Side-chain swaps in a minibinder against a DUF1854 protein

The target is a DUF1854 domain-containing protein from an Armatimonadota bacterium. Its site combines strand, loop and helical surface, and the binder is a helical miniprotein of 72 residues. All structures and binding changes here are computed, with none confirmed by measurement.

The target sequence is MSETTPVIETDSDLILLTPASARLFRSAPESATVRLTVENDPSLSPDRSYRQVRIARAFPFANPDKYIGLRDGADKDIGTFVTLDGIDKESRQIITEELERRYFLPVWKRTVRILDKYGIVEWEMETDRGIRTYLLRNIKDSVQHLSFNRVLVTDPDGNRFEIADTSILDPRSYDVMAKAL

The starting binder is GAEEQDRQADELMARLGLDSPQELFKFFMSIRAQFDVSHKKWRKAIPSVLENAHKFSDQESAREYLKKLLRQ

Modelled complex:
Amino acid sequence: MSETTPVIETDSDLILLTPASARLFRSAPESATVRLTVENDPSLSPDRSYRQVRIARAFPFANPDKYIGLRDGADKDIGTFVTLDGIDKESRQIITEELERRYFLPVWKRTVRILDKYGIVEWEMETDRGIRTYLLRNIKDSVQHLSFNRVLVTDPDGNRFEIADTSILDPRSYDVMAKAL
Amino acid sequence: GAEEQDRQADELMARLGLDSPQELFKFFMSIRAQFDVSHKKWRKAIPSVLENAHKFSDQESAREYLKKLLRQ
Repeated sequence: MSETTPVIETDSDLILLTPASARLFRSAPESATVRLTVENDPSLSPDRSYRQVRIARAFPFANPDKYIGLRDGADKDIGTFVTLDGIDKESRQIITEELERRYFLPVWKRTVRILDKYGIVEWEMETDRGIRTYLLRNIKDSVQHLSFNRVLVTDPDGNRFEIADTSILDPRSYDVMAKAL
Repeated sequence: GAEEQDRQADELMARLGLDSPQELFKFFMSIRAQFDVSHKKWRKAIPSVLENAHKFSDQESAREYLKKLLRQ
């Protein structure tokens, strides 16, 4: 088994995109939506445009800097950049921002302060990425169990953190998190 | 550690017919709600149930075991 071979959903060939033929841009300056045009790409005919693109690493652990995959809004494969050599500056910046957002996941180490005020939880914590504060408006919608003791928490703005072992939470944090049931 | 407890939790879920770690968590919390138990006692009870997952064939047997621990 090749450690670097990407897993493809179908038995189709991997579509390799030409960075110089691609332009990524946002619908508006504050928009989370990324759009894509591909023009004059030898690997992709005819020219295409996509109103929504999701960006992910094909090998986030083994080879995070290569094989950047793009999928459309229906989660269908658009293609893959082996590297970003030749891509324009704005497109590179957008890809970097989206990959940082997708793979940014602070891990809880200890609670600095936690308050539950009328169903709004303000949670200040020390993480492996520094001290961070999260506001959770509906705790039941915020917590996803990855395993029995491991949870992923997502705030209303889409910021996430992980608790790798809920059994070591301080009692107050544990009780607040447990309300997610 | 945490990996061993996850393995034990998977076995317990299978024996109790629970579909997810969240459902197992809800199962435990529903029982805790019936008792005025300290966090320290709770933290000891859960691993004991998980370590004994192989002994339970349904939710009622696991429930009765946990209740017994919480009454001690």

On the target, His145 and Ser147 lie on a strand that leads into the loop bearing Phe148 and Asn149. Alongside are the helical residues Ser167, Pro171, Tyr174, Asp175, Met177 and Ala178, with Leu169 and Leu181 in loops. Each candidate is made from the best design so far and compared with it.

The first candidate changes glutamine 22 to lysine in the binder's second helix, where the glutamine rests against target His145. Against the starting design, it loses heavily on predicted affinity. No reliable binding geometry emerges, so I can only suggest that a positive charge suits the histidine's surroundings less well than a neutral amide.

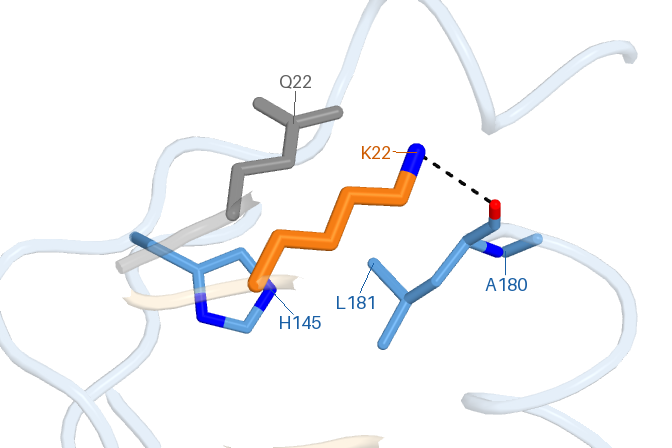
Glutamine 22 to lysine, with the old side chain gray, the new one orange, and target His145, Ala180 and Leu181 blue. Here and below, any dashes link polar atoms that lie close in one sampled model; the text follows the consensus of the predictions, so the two can differ.

Next comes leucine 24 to valine, at a second-helix position that touches target Phe148. The sequence containing valine is predicted to bind much more loosely, and its placement is uncertain. Valine is shorter and less comfortable in a helix, so it may both fall short of the ring and weaken the fold.

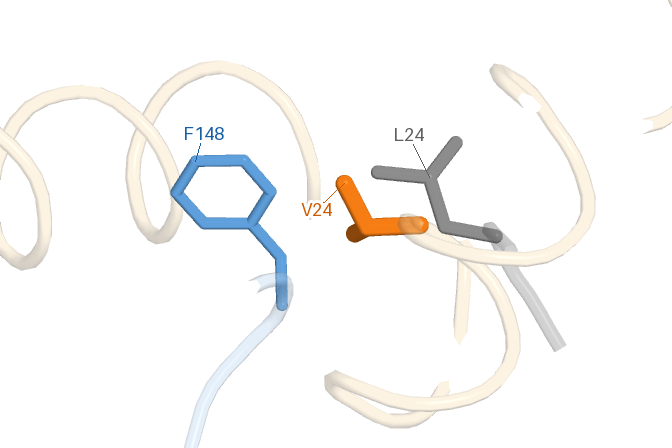
Leucine 24 to valine beside target Phe148.

Glutamine 22 to lysine now appears with methionine 29 to valine. In the second helix, the glutamine meets target His145 and the methionine lies across target Tyr174 and Ala178. Modeling suggests that the binder loses a great deal of affinity. There is no dependable complex to inspect, and since the lysine is very costly alone, the valine's share is unknown.

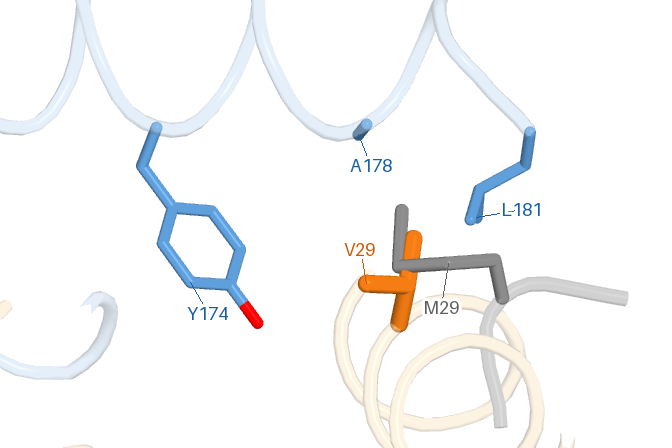
Methionine 29 to valine near target Tyr174, Ala178 and Leu181.

Another pair is glutamine 5 to glutamate and methionine 29 to phenylalanine. The glutamine, in the first helix, hydrogen bonds to target Asn149, while the methionine covers target Tyr174 and Ala178. Under these swaps, predicted binding is far worse, with no settled arrangement. Glutamate gives up the amide's hydrogen bond donor and phenylalanine is stiffer and bulkier than methionine; either could be responsible.

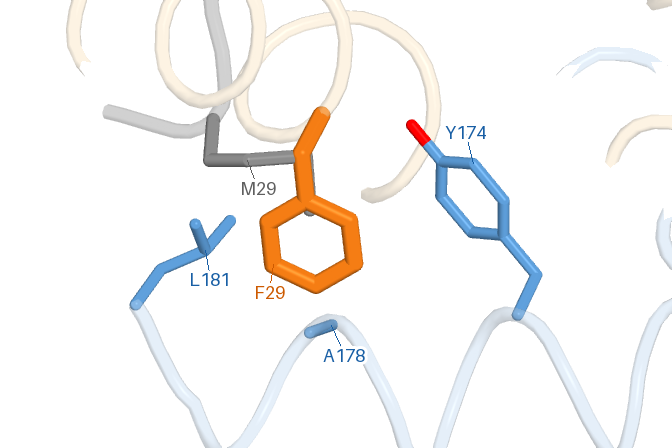
Methionine 29 to phenylalanine near target Tyr174, Ala178 and Leu181.

Consider glutamine 22 to lysine with tryptophan 42 to phenylalanine. The glutamine contacts target His145, and the tryptophan, in the third helix, both leans on target Tyr174 and hydrogen bonds to it. Predicted affinity is lowered. Phenylalanine cannot make that bond, but the model is too uncertain to explain why this pair suffers less than the lysine alone.

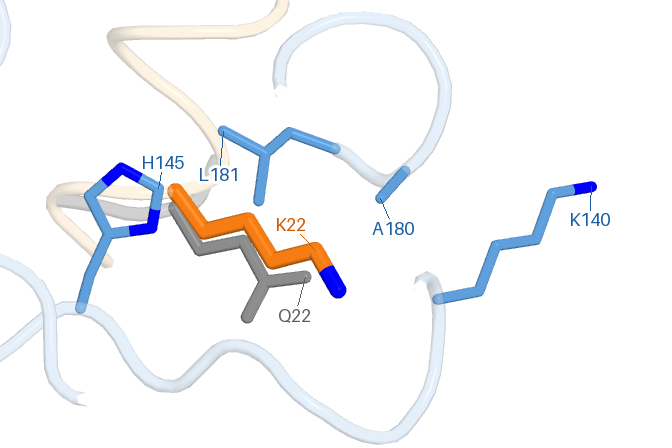
Glutamine 22 to lysine with target Lys140, His145, Ala180 and Leu181.

The same binder positions, facing target His145 and Tyr174, next take glutamine 22 to methionine and tryptophan 42 to valine. Against the best design so far, this candidate loses badly on computed affinity and cannot be placed reliably. I suspect valine leaves a hollow where the indole was, although the methionine may contribute.

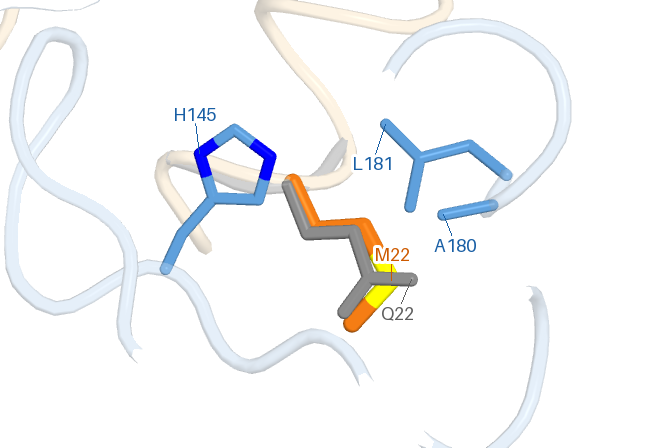
Glutamine 22 to methionine with target His145, Ala180 and Leu181.

Methionine 29 to isoleucine and tryptophan 42 to phenylalanine alter two neighbors of target Tyr174, the methionine also reaching target Ala178. This sequence is expected to bind more loosely. Its contacts are unresolved, but changing both side chains plausibly disturbs the fit around the tyrosine.

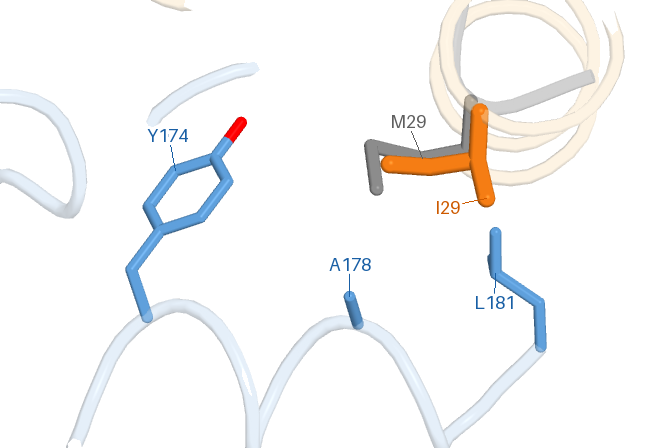
Methionine 29 to isoleucine near target Tyr174, Ala178 and Leu181.

In the second helix, phenylalanine 28 to methionine comes with arginine 32 to aspartate. The phenylalanine sits against target Phe148, and the arginine forms a salt bridge with target Asp175. Modeling suggests a large loss of affinity and gives no trustworthy orientation. Aspartate would put like charges together and methionine would remove an aromatic contact, but the two effects cannot be separated.

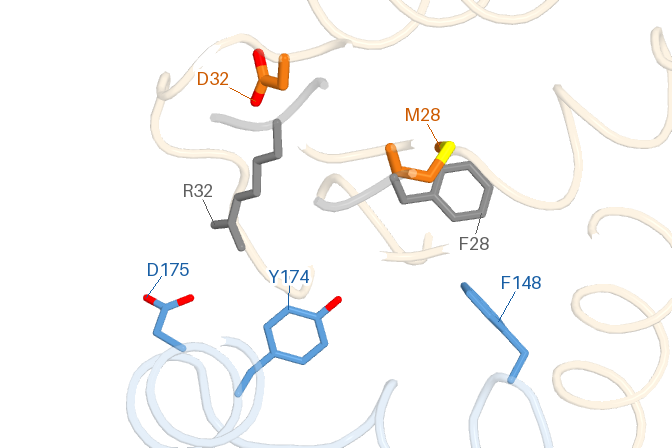
Arginine 32 to aspartate and phenylalanine 28 to methionine, overlaid on the earlier complex, with target Phe148, Tyr174 and Asp175.

The next candidate combines leucine 18 to isoleucine, in a binder loop, with proline 47 to lysine, in the third helix. Neither original residue keeps a steady contact with the target. Under these swaps, predicted binding is better, and both are carried forward. The new residues make no lasting target contact either, though binder Asp6 gains a hydrogen bond to the backbone of target Phe148. The benefit therefore looks indirect. Proline lacks the backbone NH that a helix uses, so replacing it may steady the helix that presents binder Ile46 and Leu50 to target Phe148. Still, neither swap is tested alone.

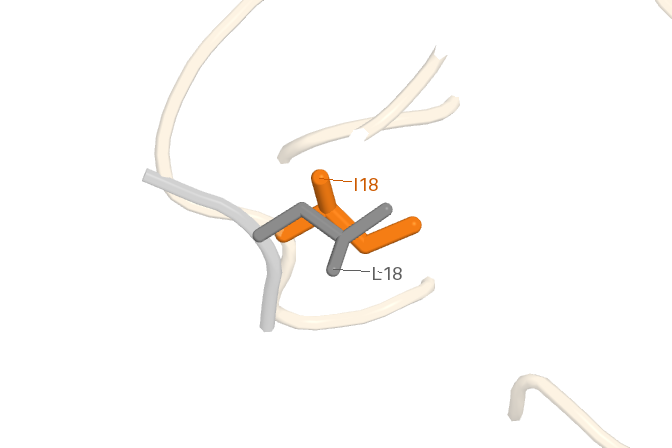
Leucine 18 to isoleucine, with no target residue near enough to draw.

On that background come proline 21 to lysine and arginine 43 to asparagine. The proline, in the second helix, touches target Ser147; the arginine, in the third, hydrogen bonds to the backbone of target Leu169. Relative to the best design so far, predicted affinity is sharply lowered, and the binding mode is unclear. Proline is often well suited to the start of a helix, and asparagine may be too short to reach the target, so either swap could hurt.

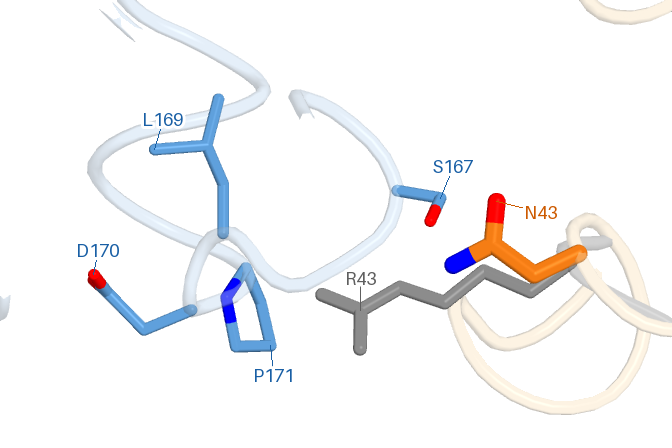
Arginine 43 to asparagine, overlaid on the earlier complex, with target Ser167, Leu169, Asp170 and Pro171.

Isoleucine 46 to arginine changes a third-helix residue that presses on target Phe148. The variant loses by a wide margin on predicted affinity. The arginine still meets Phe148 and also reaches target Ser167, while binder Asp6 trades its hydrogen bond to the Phe148 backbone for one to target Asn149. The likely cost is a charge partly buried in a hydrophobic cluster, which the added contact does not repay.

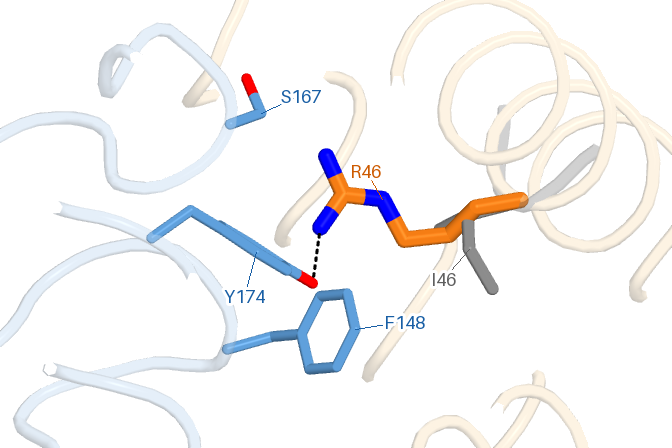
Isoleucine 46 to arginine with target Phe148, Ser167 and Tyr174.

Histidine 39 to aspartate replaces a third-helix ring that lies against target Pro171 and Tyr174. The resulting sequence is predicted to bind far more loosely, without a well-defined complex. Aspartate offers less surface for packing, and its charge may be unwelcome near target Asp175.

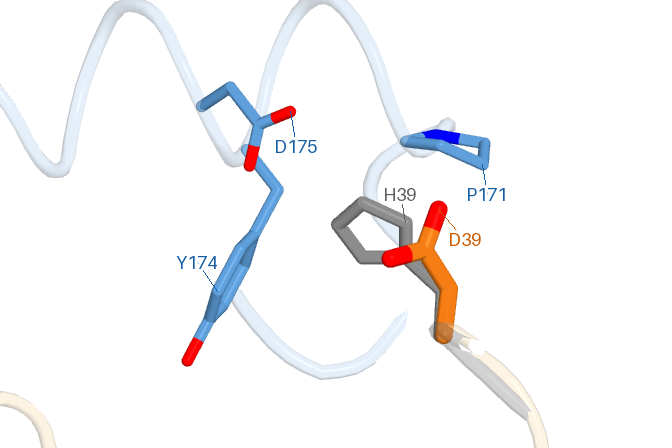
Histidine 39 to aspartate, overlaid on the earlier complex, with target Pro171, Tyr174 and Asp175.

Arginine 43 to isoleucine changes the third-helix side chain that hydrogen bonds to the backbone of target Leu169. Modeling suggests that the binder gains affinity, and the swap is kept. The isoleucine settles against target Ser167 and Tyr174, and binder His39 now bonds to the Leu169 backbone. The design probably profits from extra nonpolar packing on the tyrosine while that backbone still has a partner.

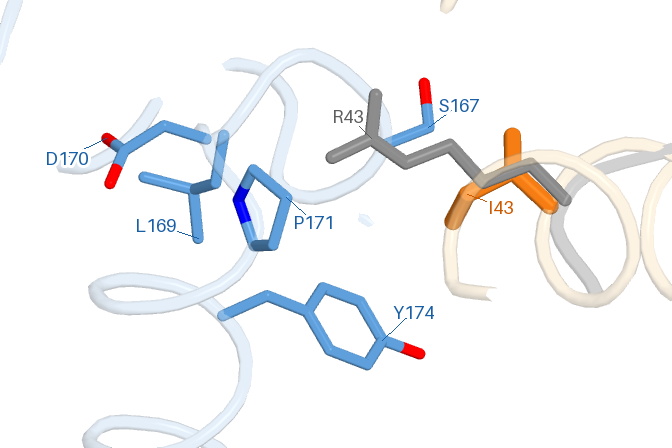
Arginine 43 to isoleucine with target Ser167, Leu169, Asp170, Pro171 and Tyr174.

Tryptophan 42 to phenylalanine is then paired with serine 61 to alanine. The tryptophan packs and hydrogen bonds with target Tyr174, whereas the serine, in the fourth helix, has no consistent target contact. Under this pair, computed binding is much worse. Neither new residue holds a contact with the target, and binder Lys26 comes away from target Leu181. Losing the hold on the tyrosine may shift the interface, though the alanine could also matter.

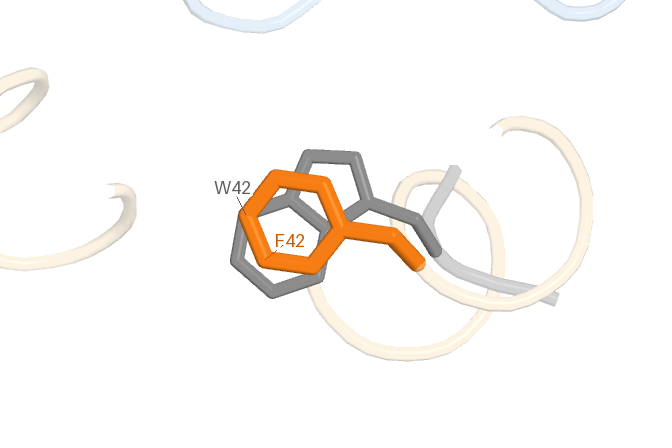
Tryptophan 42 to phenylalanine, with the old binder overlaid on the new complex and no target residue near enough to draw.

Consider alanine 2 to lysine with isoleucine 43 to serine. The alanine, in the first helix, touches target Asp165, and the isoleucine contacts target Ser167 and Tyr174. Predicted affinity is greatly lowered, and the binder finds no convincing position. Serine would give up the nonpolar packing, and lysine might be crowded despite the nearby acid; the blame cannot be assigned.

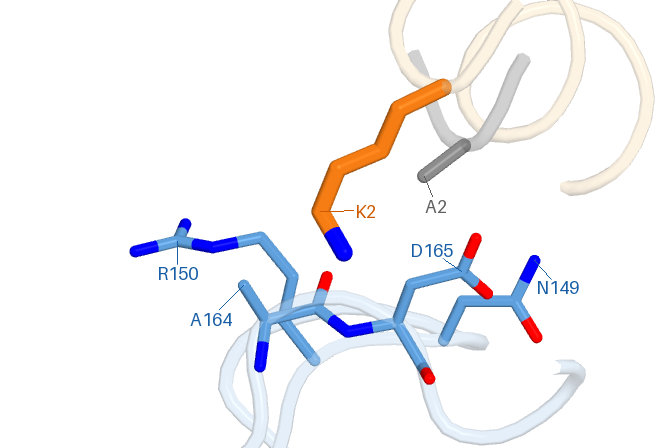
Alanine 2 to lysine, overlaid on the earlier complex, with target Asn149, Arg150, Ala164 and Asp165.

Tryptophan 42 to phenylalanine is also tried alone, at the same contact with target Tyr174. Against the best design so far, it loses on predicted affinity. The phenylalanine still touches the tyrosine and binder Pro21 picks up target His145, but the hydrogen bond is gone. That argues for the indole's NH, its larger surface, or both. The loss is milder than with serine 61 to alanine added, a hint that the alanine does some indirect harm.

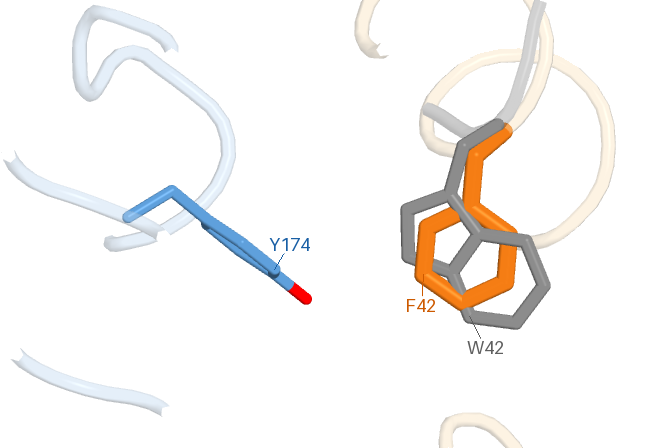
Tryptophan 42 to phenylalanine beside target Tyr174.

Aspartate 6 to arginine changes a first-helix residue that nestles against target Ser147, hydrogen bonding to it and to the backbone of target Asn149. The sequence containing arginine is predicted to bind much more loosely, and its geometry is uncertain. A short carboxylate can accept hydrogen bonds from a hydroxyl and a backbone NH, a role the long, donating arginine presumably cannot fill.

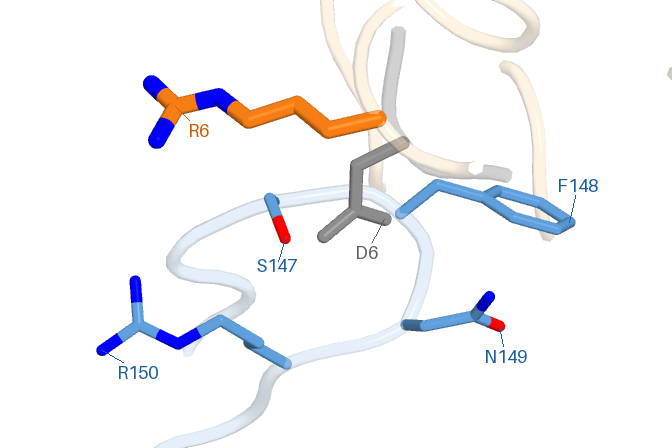
Aspartate 6 to arginine, overlaid on the earlier complex, with target Ser147, Phe148, Asn149 and Arg150.

The best design overall carries leucine 18 to isoleucine, arginine 43 to isoleucine and proline 47 to lysine. It is predicted to bind far better than the start, and its interface is modeled with confidence.

Its sequence is GAEEQDRQADELMARLGIDSPQELFKFFMSIRAQFDVSHKKWIKAIKSVLENAHKFSDQESAREYLKKLLRQ

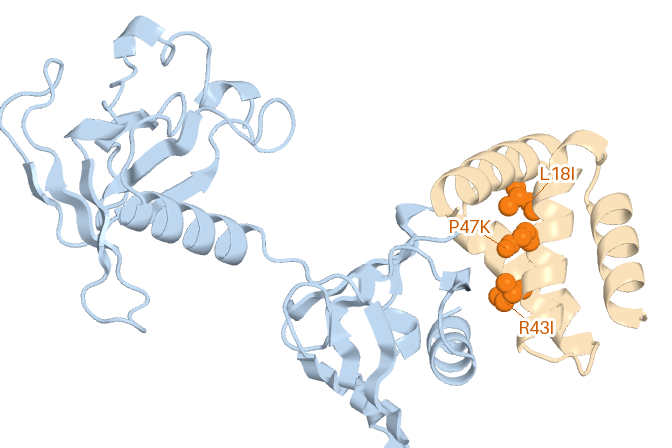
The whole final complex, with the target pale blue, the binder pale orange and the side chains that differ from the start as orange spheres.

The predictions favor a binder that surrounds two target rings, Phe148 and Tyr174, with largely nonpolar side chains. Binder Ala9, Leu24, Phe25, Phe28, Ile46 and Leu50 enclose Phe148, and single swaps there warn against shortening position 24 or putting arginine at 46. Tyr174 is best served by binder histidine at 39, tryptophan with its hydrogen bond at 42, and a nonpolar residue such as isoleucine at 43. Binder Phe25 spans both patches, though it is never varied.

Around this core, the models prefer a short hydrogen bond acceptor at binder position 6 for target Ser147 and the adjoining backbone, and glutamine over lysine at 22. Binder Gln5, Pro21, Met29 and Arg32, the partner of target Asp175, seem worth keeping, although they are changed only in pairs. Away from the interface, binder Ile18 and Lys47 are favored together. The changes to avoid are those that shrink the packing around either ring, bring new charge against it, or remove a hydrogen bond with nothing to take its place.